# A nanobody against serine acetyltransferase, substitution by substitution

The surface this nanobody covers, on serine acetyltransferase from Enterobacterales, is made of short strands and neighboring loops, and it mixes hydrophobic side chains with polar and charged ones. Both the structures and the verdicts on binding come from computed models of the interface, not from measurement.

Target sequence: MRTETKYKIYADFFRASRKSGIARLIKSLFQQNYVGFNYIFTLRLHNDFHAKKRNIFERICFRLLVKNLKRLQIKYGIEIPHQASIGEGLLIPHFGGIVIHPNVKIGKNCTILQGVTIGNNLFKSREDVATIGDNVTIAAGAKIVGPVTIGDNVTIGANSVVTSDIEPNCIVAGMPAKIISRKESIVLNTDYLSFDEYQKR

Starting nanobody: EVQLVESGGGLVQPGGSLRLSCAASGRTSSIFQMGWFRQAPGQEREFVALITRDGSYIDYSDSAKGRFTISRDNAKNTVYLQMNSLKPEDTGVYFCAAQLSLSSEELYWGQGTQVTVSS

Structure prediction before any mutation:
Amino acid sequence: MRTETKYKIYADFFRASRKSGIARLIKSLFQQNYVGFNYIFTLRLHNDFHAKKRNIFERICFRLLVKNLKRLQIKYGIEIPHQASIGEGLLIPHFGGIVIHPNVKIGKNCTILQGVTIGNNLFKSREDVATIGDNVTIAAGAKIVGPVTIGDNVTIGANSVVTSDIEPNCIVAGMPAKIISRKESIVLNTDYLSFDEYQKR
Amino acid sequence: EVQLVESGGGLVQPGGSLRLSCAASGRTSSIFQMGWFRQAPGQEREFVALITRDGSYIDYSDSAKGRFTISRDNAKNTVYLQMNSLKPEDTGVYFCAAQLSLSSEELYWGQGTQVTVSS
């Protein structure tokens, strides 16, 4: 497994639990309250296998991984495709009704609540979708429509519809989403090791 | 599963006006947004205007801004395009289109209505 993938899993687990280490990670995969992390972990493994040339054994493992990812998608309503580019520290506190377009780009420490859709605008482009910065929280039921840029440290309120670019360091809400506050958002459990610090251990 | 029927096209002089209508039927409760494209002979379809079902977002192409107005009547599942100050360059087939969801891969299309602007 690539060091970059190991680091993303470390950060994702820390966001979900404030814990680290392989033994604690394995225990979490059998616990119901870690469904979001279980999905993210499976997705990160899938991407690691997909990115490399595979021998016969690895092809079999990959088929099982694809099957399990589909099972989790159907069971828990989390549709985040392997093509989506998502930085470390992804947190999914609740499952259900999550749909992310494959061309979405998301920075580190994103929080995605249930019922979130990040999709296209077919009147503009089939494939151009949101680019989302670091430390963004997307509250339950929010919809992000088409090619928009969402800056760092943005909070998108529940059931909001985002159709325009959002500057960094604000809170938006409504349909369409408008800035309602310029307070800095609080993003939990982001005090994990940097990539450089992680590699030194 | 969604049908779109355009009407209101025709022949008009430069500077004139037309109002296009697009009536949606079938699974219309699933429509996220509707709008218009146009296609001149020998050209690709080009975006003209869109409106979301809830009216929260409206957008126009550069050529339509200031001259065209998109609106809708939710009770009738109908979208309108008011076209003012028409130019010969606006000549073409105007297609209604609908997007059902933000994860849709393709638009639904109407049959088109001809708009001809000439002396």

Residues are numbered sequentially along each chain, not by an antibody convention. At the outset, the target's F123 is surrounded by binder Q33, F37, F47, L50, A97 and L107. The binder's CDR3 hydrogen-bonds to target N120, and its D59 forms a salt bridge with target K124. Each mutant is made from the current lead, initially this nanobody, and compared with it.

## A98M

A98M ranks worse than the starting design. This CDR3 position only grazes target F123, whether it holds alanine or methionine. The longer side chain adds nothing at the interface, and the contacts do not explain the loss.

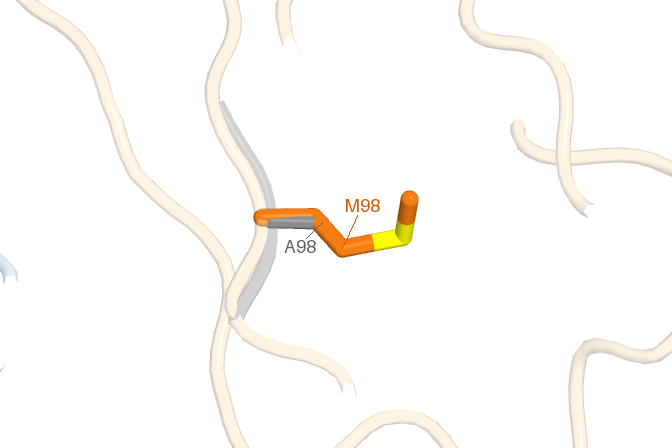
A98M with the old binder laid onto the new pose, old side chain gray and new orange; target residues, blue in the close-ups, are too distant to be drawn here. These views use one predicted model apiece and draw its polar contacts as dashes; some don't hold up in repeat predictions, and the text doesn't count them.

## F32Y/L50Q/L107A

F32Y/L50Q/L107A is a predicted loss. In CDR2, Q50 still packs on target F123 and adds a hydrogen bond to N121, while Y32 in CDR1 only brushes the target. In CDR3, A107 scarcely reaches target L122 and F123, which leucine packs against. Thinner hydrophobic cover may outweigh the new bond, though the substitutions cannot be judged separately.

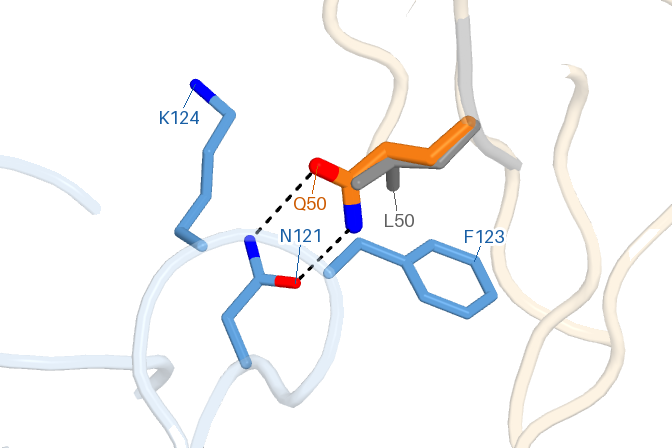
L50Q near target N121, F123 and K124, with the old binder laid onto the new pose.

## F32H/L102I

The F32H/L102I mutant comes out behind in the prediction. H32 gives up phenylalanine's faint touch on target V145. In CDR3, I102 keeps backbone bonding to target N120 and packing on T117 and G119, but exchanges V145 for V99. Both substitutions withdraw from V145, a plausible source of the loss.

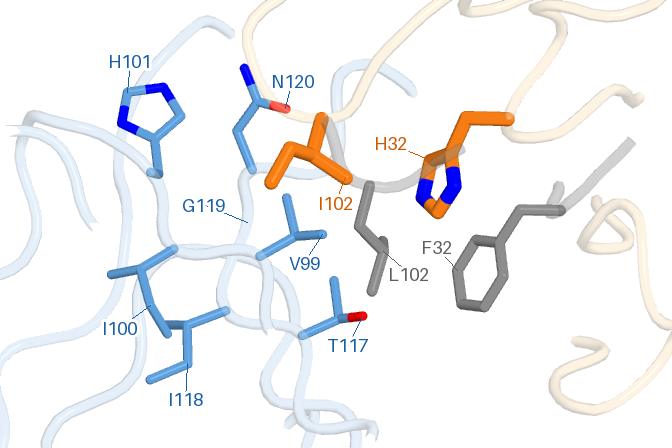
L102I and F32H, with target V99, H101, T117, G119 and N120 among the residues drawn.

## Q33F/G35W/Q99H

Q33F/G35W/Q99H ranks far worse. No reliable pose emerges, so only the old contacts can guide us. Binder Q33 hydrogen-bonds to target N121, and Q99 to N120 and the L122 backbone. Rigid rings may disrupt these bonds, and tryptophan may not fit where CDR1's G35 lies near target F123.

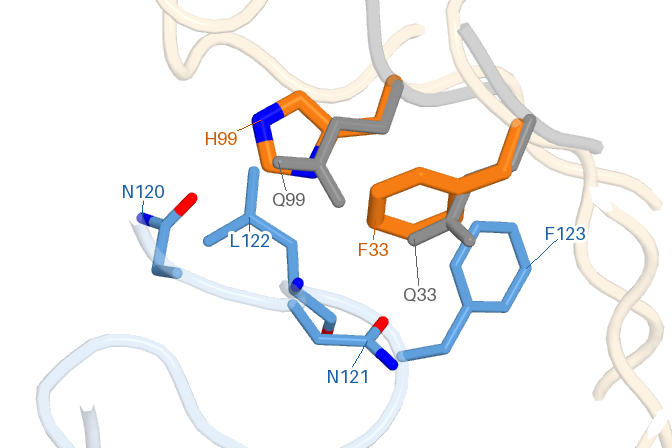
Q33F and Q99H laid onto the earlier pose, beside target N120, N121, L122 and F123.

## G35D/S56D/S104K

G35D/S56D/S104K brings a large predicted loss, and the model cannot place it with confidence. In the current lead, G35 borders target F123, S56 in CDR2 skims V161, M175 and P176, and the S104 backbone in CDR3 bonds to N120. Charges are costly to bury, so aspartates beside these nonpolar residues are reasonable suspects.

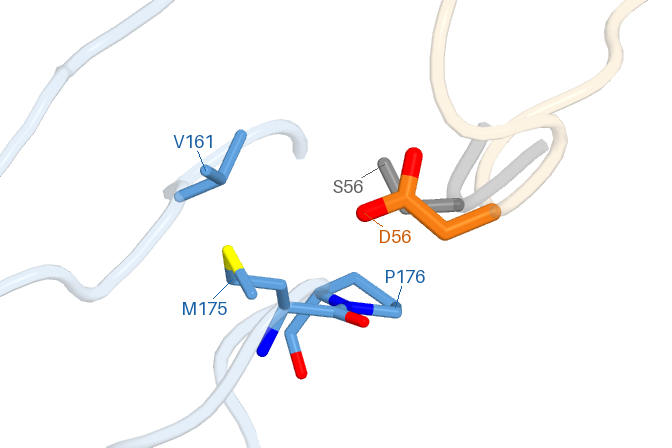
S56D laid onto the earlier pose, near target V161, M175 and P176.

## A97W/A98R

A97W/A98R is predicted to destabilize the complex severely. Binder A97 already packs on target F123 with just a methyl group, and A98 lies close by. Much larger side chains could crowd out that ring, though without a trustworthy pose this remains an inference.

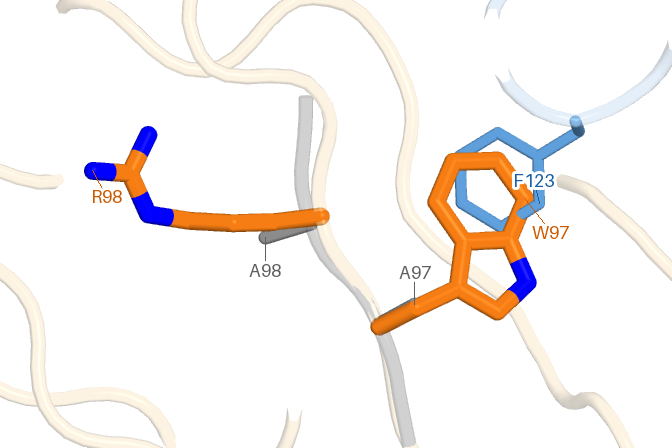
A97W and A98R laid onto the earlier pose, with target F123.

## L50R

L50R ranks worse. Arginine preserves leucine's packing on target F123 and adds a hydrogen bond to N121, but brings positive charge close to K124. That lysine loses its salt bridge with binder D59 and its packing with F47. Binder S56 gains contact with target M175, apparently too little to offset the disturbance.

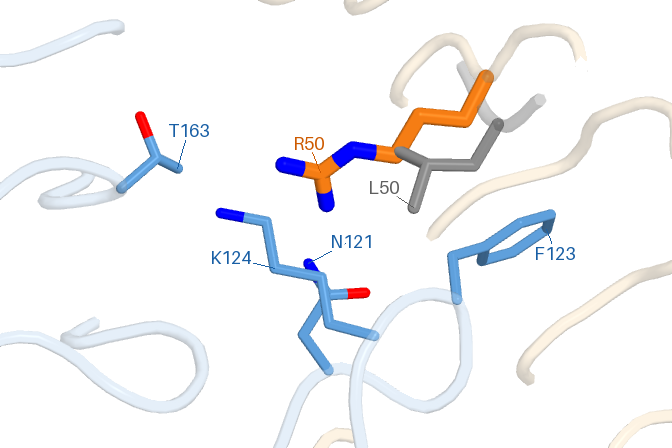
L50R among target N121, F123, K124 and T163.

## S56F

S56F comes out ahead in the prediction and becomes the current lead. Where serine only skims target V161, M175 and P176, phenylalanine packs against all of them. Covering this nonpolar patch with an aromatic ring is the likely benefit in this background.

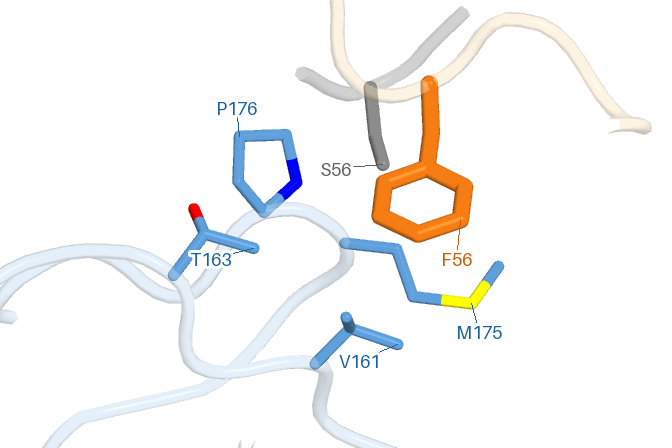
S56F with target V161, T163, M175 and P176.

## G35E/F56V/E105M

G35E/F56V/E105M falls far behind in the prediction, with no dependable pose. Valine shortens the side chain facing the target's M175 patch, and glutamate puts bulk and charge near F123. In CDR3, E105 bonds to target R126 through its backbone, which methionine could also do. Position 35 is again suspect, but it is not isolated.

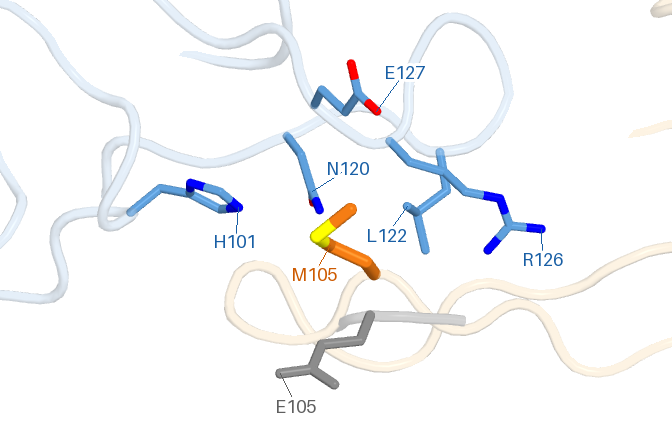
E105M laid onto the earlier pose, near target H101, N120, L122, R126 and E127.

## Q33M/S103M/S104A

Q33M/S103M/S104A is a predicted gain, and all three substitutions carry forward. M33 trades the hydrogen bond to target N121 for packing and stays against F123. In CDR3, M103 packs on target V99, I100 and H101, a stretch serine hardly reaches. A104 keeps the backbone bond to N120, which needs no hydroxyl. Broader packing plausibly explains the joint result, although binder F32 slips away from target V145.

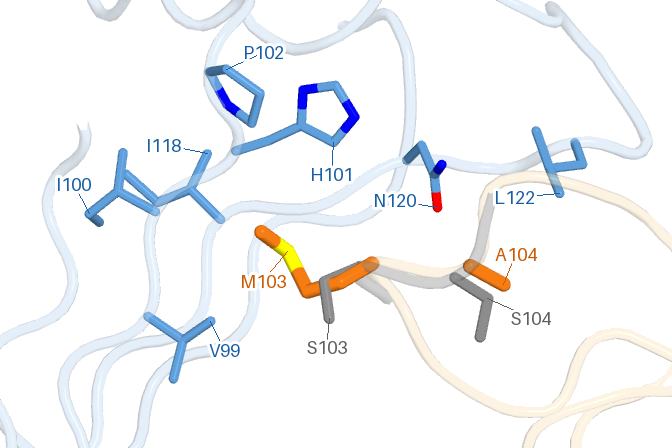
S103M and S104A, with target V99, I100, H101 and N120 among the residues drawn.

## Y57H/S101G

Y57H/S101G is predicted to stabilize the complex and takes over as the current lead. In CDR2, histidine retains tyrosine's packing on target T163 and adds a hydrogen bond to it. In CDR3, G101 drops serine's marginal contact with N120. Elsewhere, binder F32 settles on target V145 and F56 on P176, while L102 leaves G119. Either the new bond or a more pliable CDR3 could be responsible.

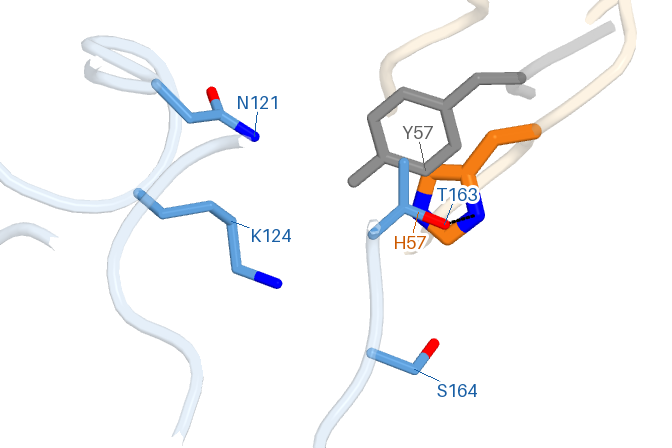
Y57H near target N121, K124, T163 and S164.

## L50F

L50F ranks worse. The ring reaches beyond target F123 to N121 and K124, but binder F47 loses its packing on K124 and F56 its packing on V161. As with arginine, a larger residue here seems to gain contacts at its neighbors' expense.

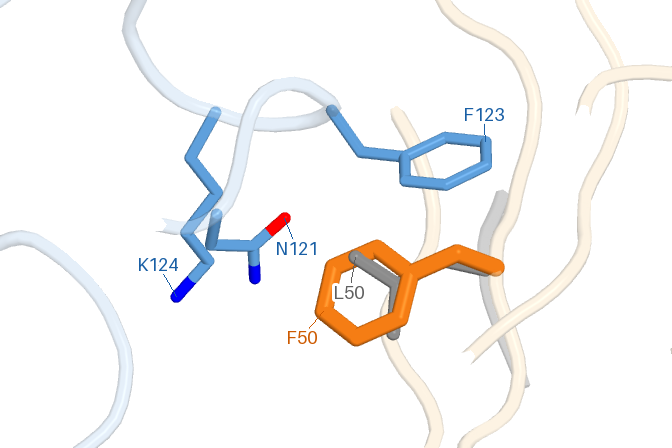
L50F beside target N121, F123 and K124.

## F32K/L50Y/L102N

For F32K/L50Y/L102N, the predicted loss is large. K32 abandons target V145. N102 keeps the backbone bond to N120 and packing on T117, but loses leucine's hold on K143 and V145. Y50 hydrogen-bonds to N121 and packs on F123 and K124, with the same costs to binder F47 and F56 as L50F. Uncovering V145 probably compounds the crowding at position 50.

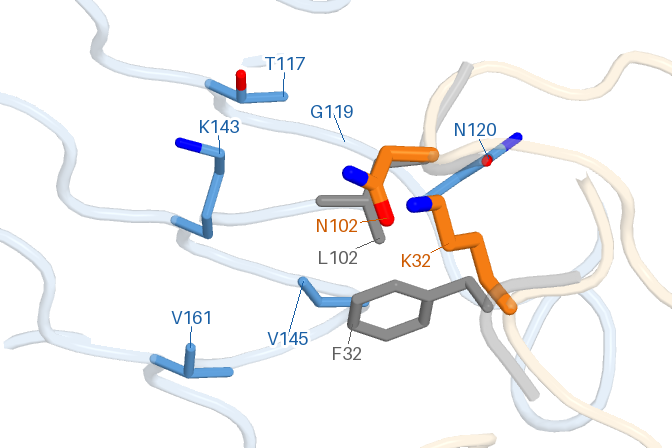
L102N and F32K with target T117, G119, N120, K143, V145 and V161.

## G35M/A98L

G35M/A98L ranks far worse and yields no credible pose. Both original residues are small and lie at the fringe of target F123. These replacements are uncharged and hydrophobic, which suggests that bulk can be enough to upset this region.

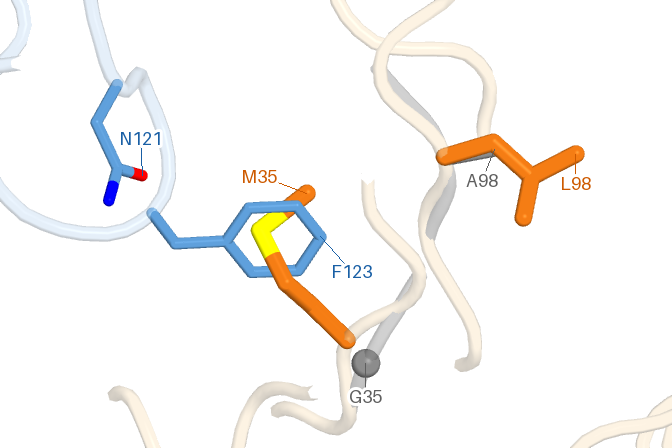
G35M and A98L laid onto the earlier pose, near target N121 and F123.

## F56S

F56S, a return to the starting residue, ranks about the same, so the current lead keeps F56. Serine loses target P176 but now packs on V161 and M175. The ring's earlier advantage thus appears to depend on background, perhaps because the intervening substitutions seat CDR2 differently.

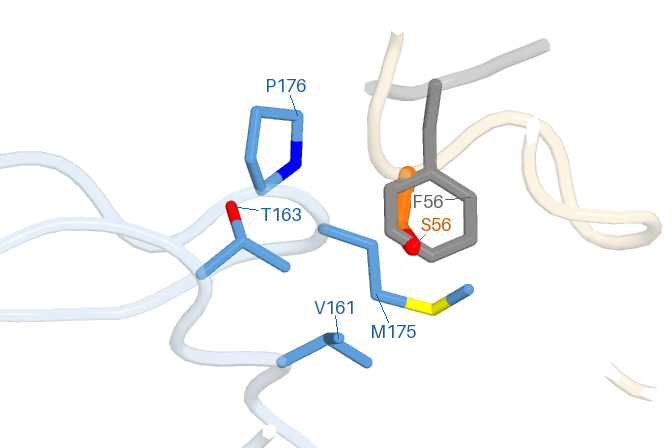
F56S with target V161, T163, M175 and P176.

## The best design

The best design carries Q33M/S56F/Y57H/S101G/S103M/S104A. It ranks far better than the start, and its interface is predicted with confidence.

Final sequence: EVQLVESGGGLVQPGGSLRLSCAASGRTSSIFMMGWFRQAPGQEREFVALITRDGFHIDYSDSAKGRFTISRDNAKNTVYLQMNSLKPEDTGVYFCAAQLGLMAEELYWGQGTQVTVSS

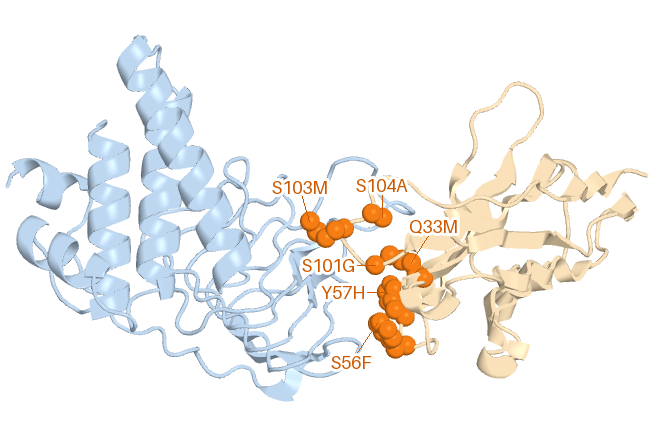
The final complex, with the target pale blue, the binder pale orange and side chains that differ from the start as orange spheres.

## What this target wants from a binder

The predictions favor a snug hydrophobic enclosure for target F123, built from binder M33, F37, F47, L50, A97 and L107. Leucine outranks every alternative tried at 50, and positions 35, 97 and 98 appear to need small residues, although only 98 is tested alone.

Around that core, the favored design covers target V145 with F32 and L102, and reaches V99 and H101 with M103. F56 suits the V161, M175 and P176 patch, though serine does about as well in the final background. Polar groups have specific partners: binder Q99 and the backbone at 102 and 104 bond to target N120, H57 bonds to T163, and D59 pairs with K124.

The predictions argue against bulk near target F123, positive charge beside K124, and polar replacements over V145. An extra hydrogen bond to N121 from position 50 is no bargain if it disturbs the surrounding contacts.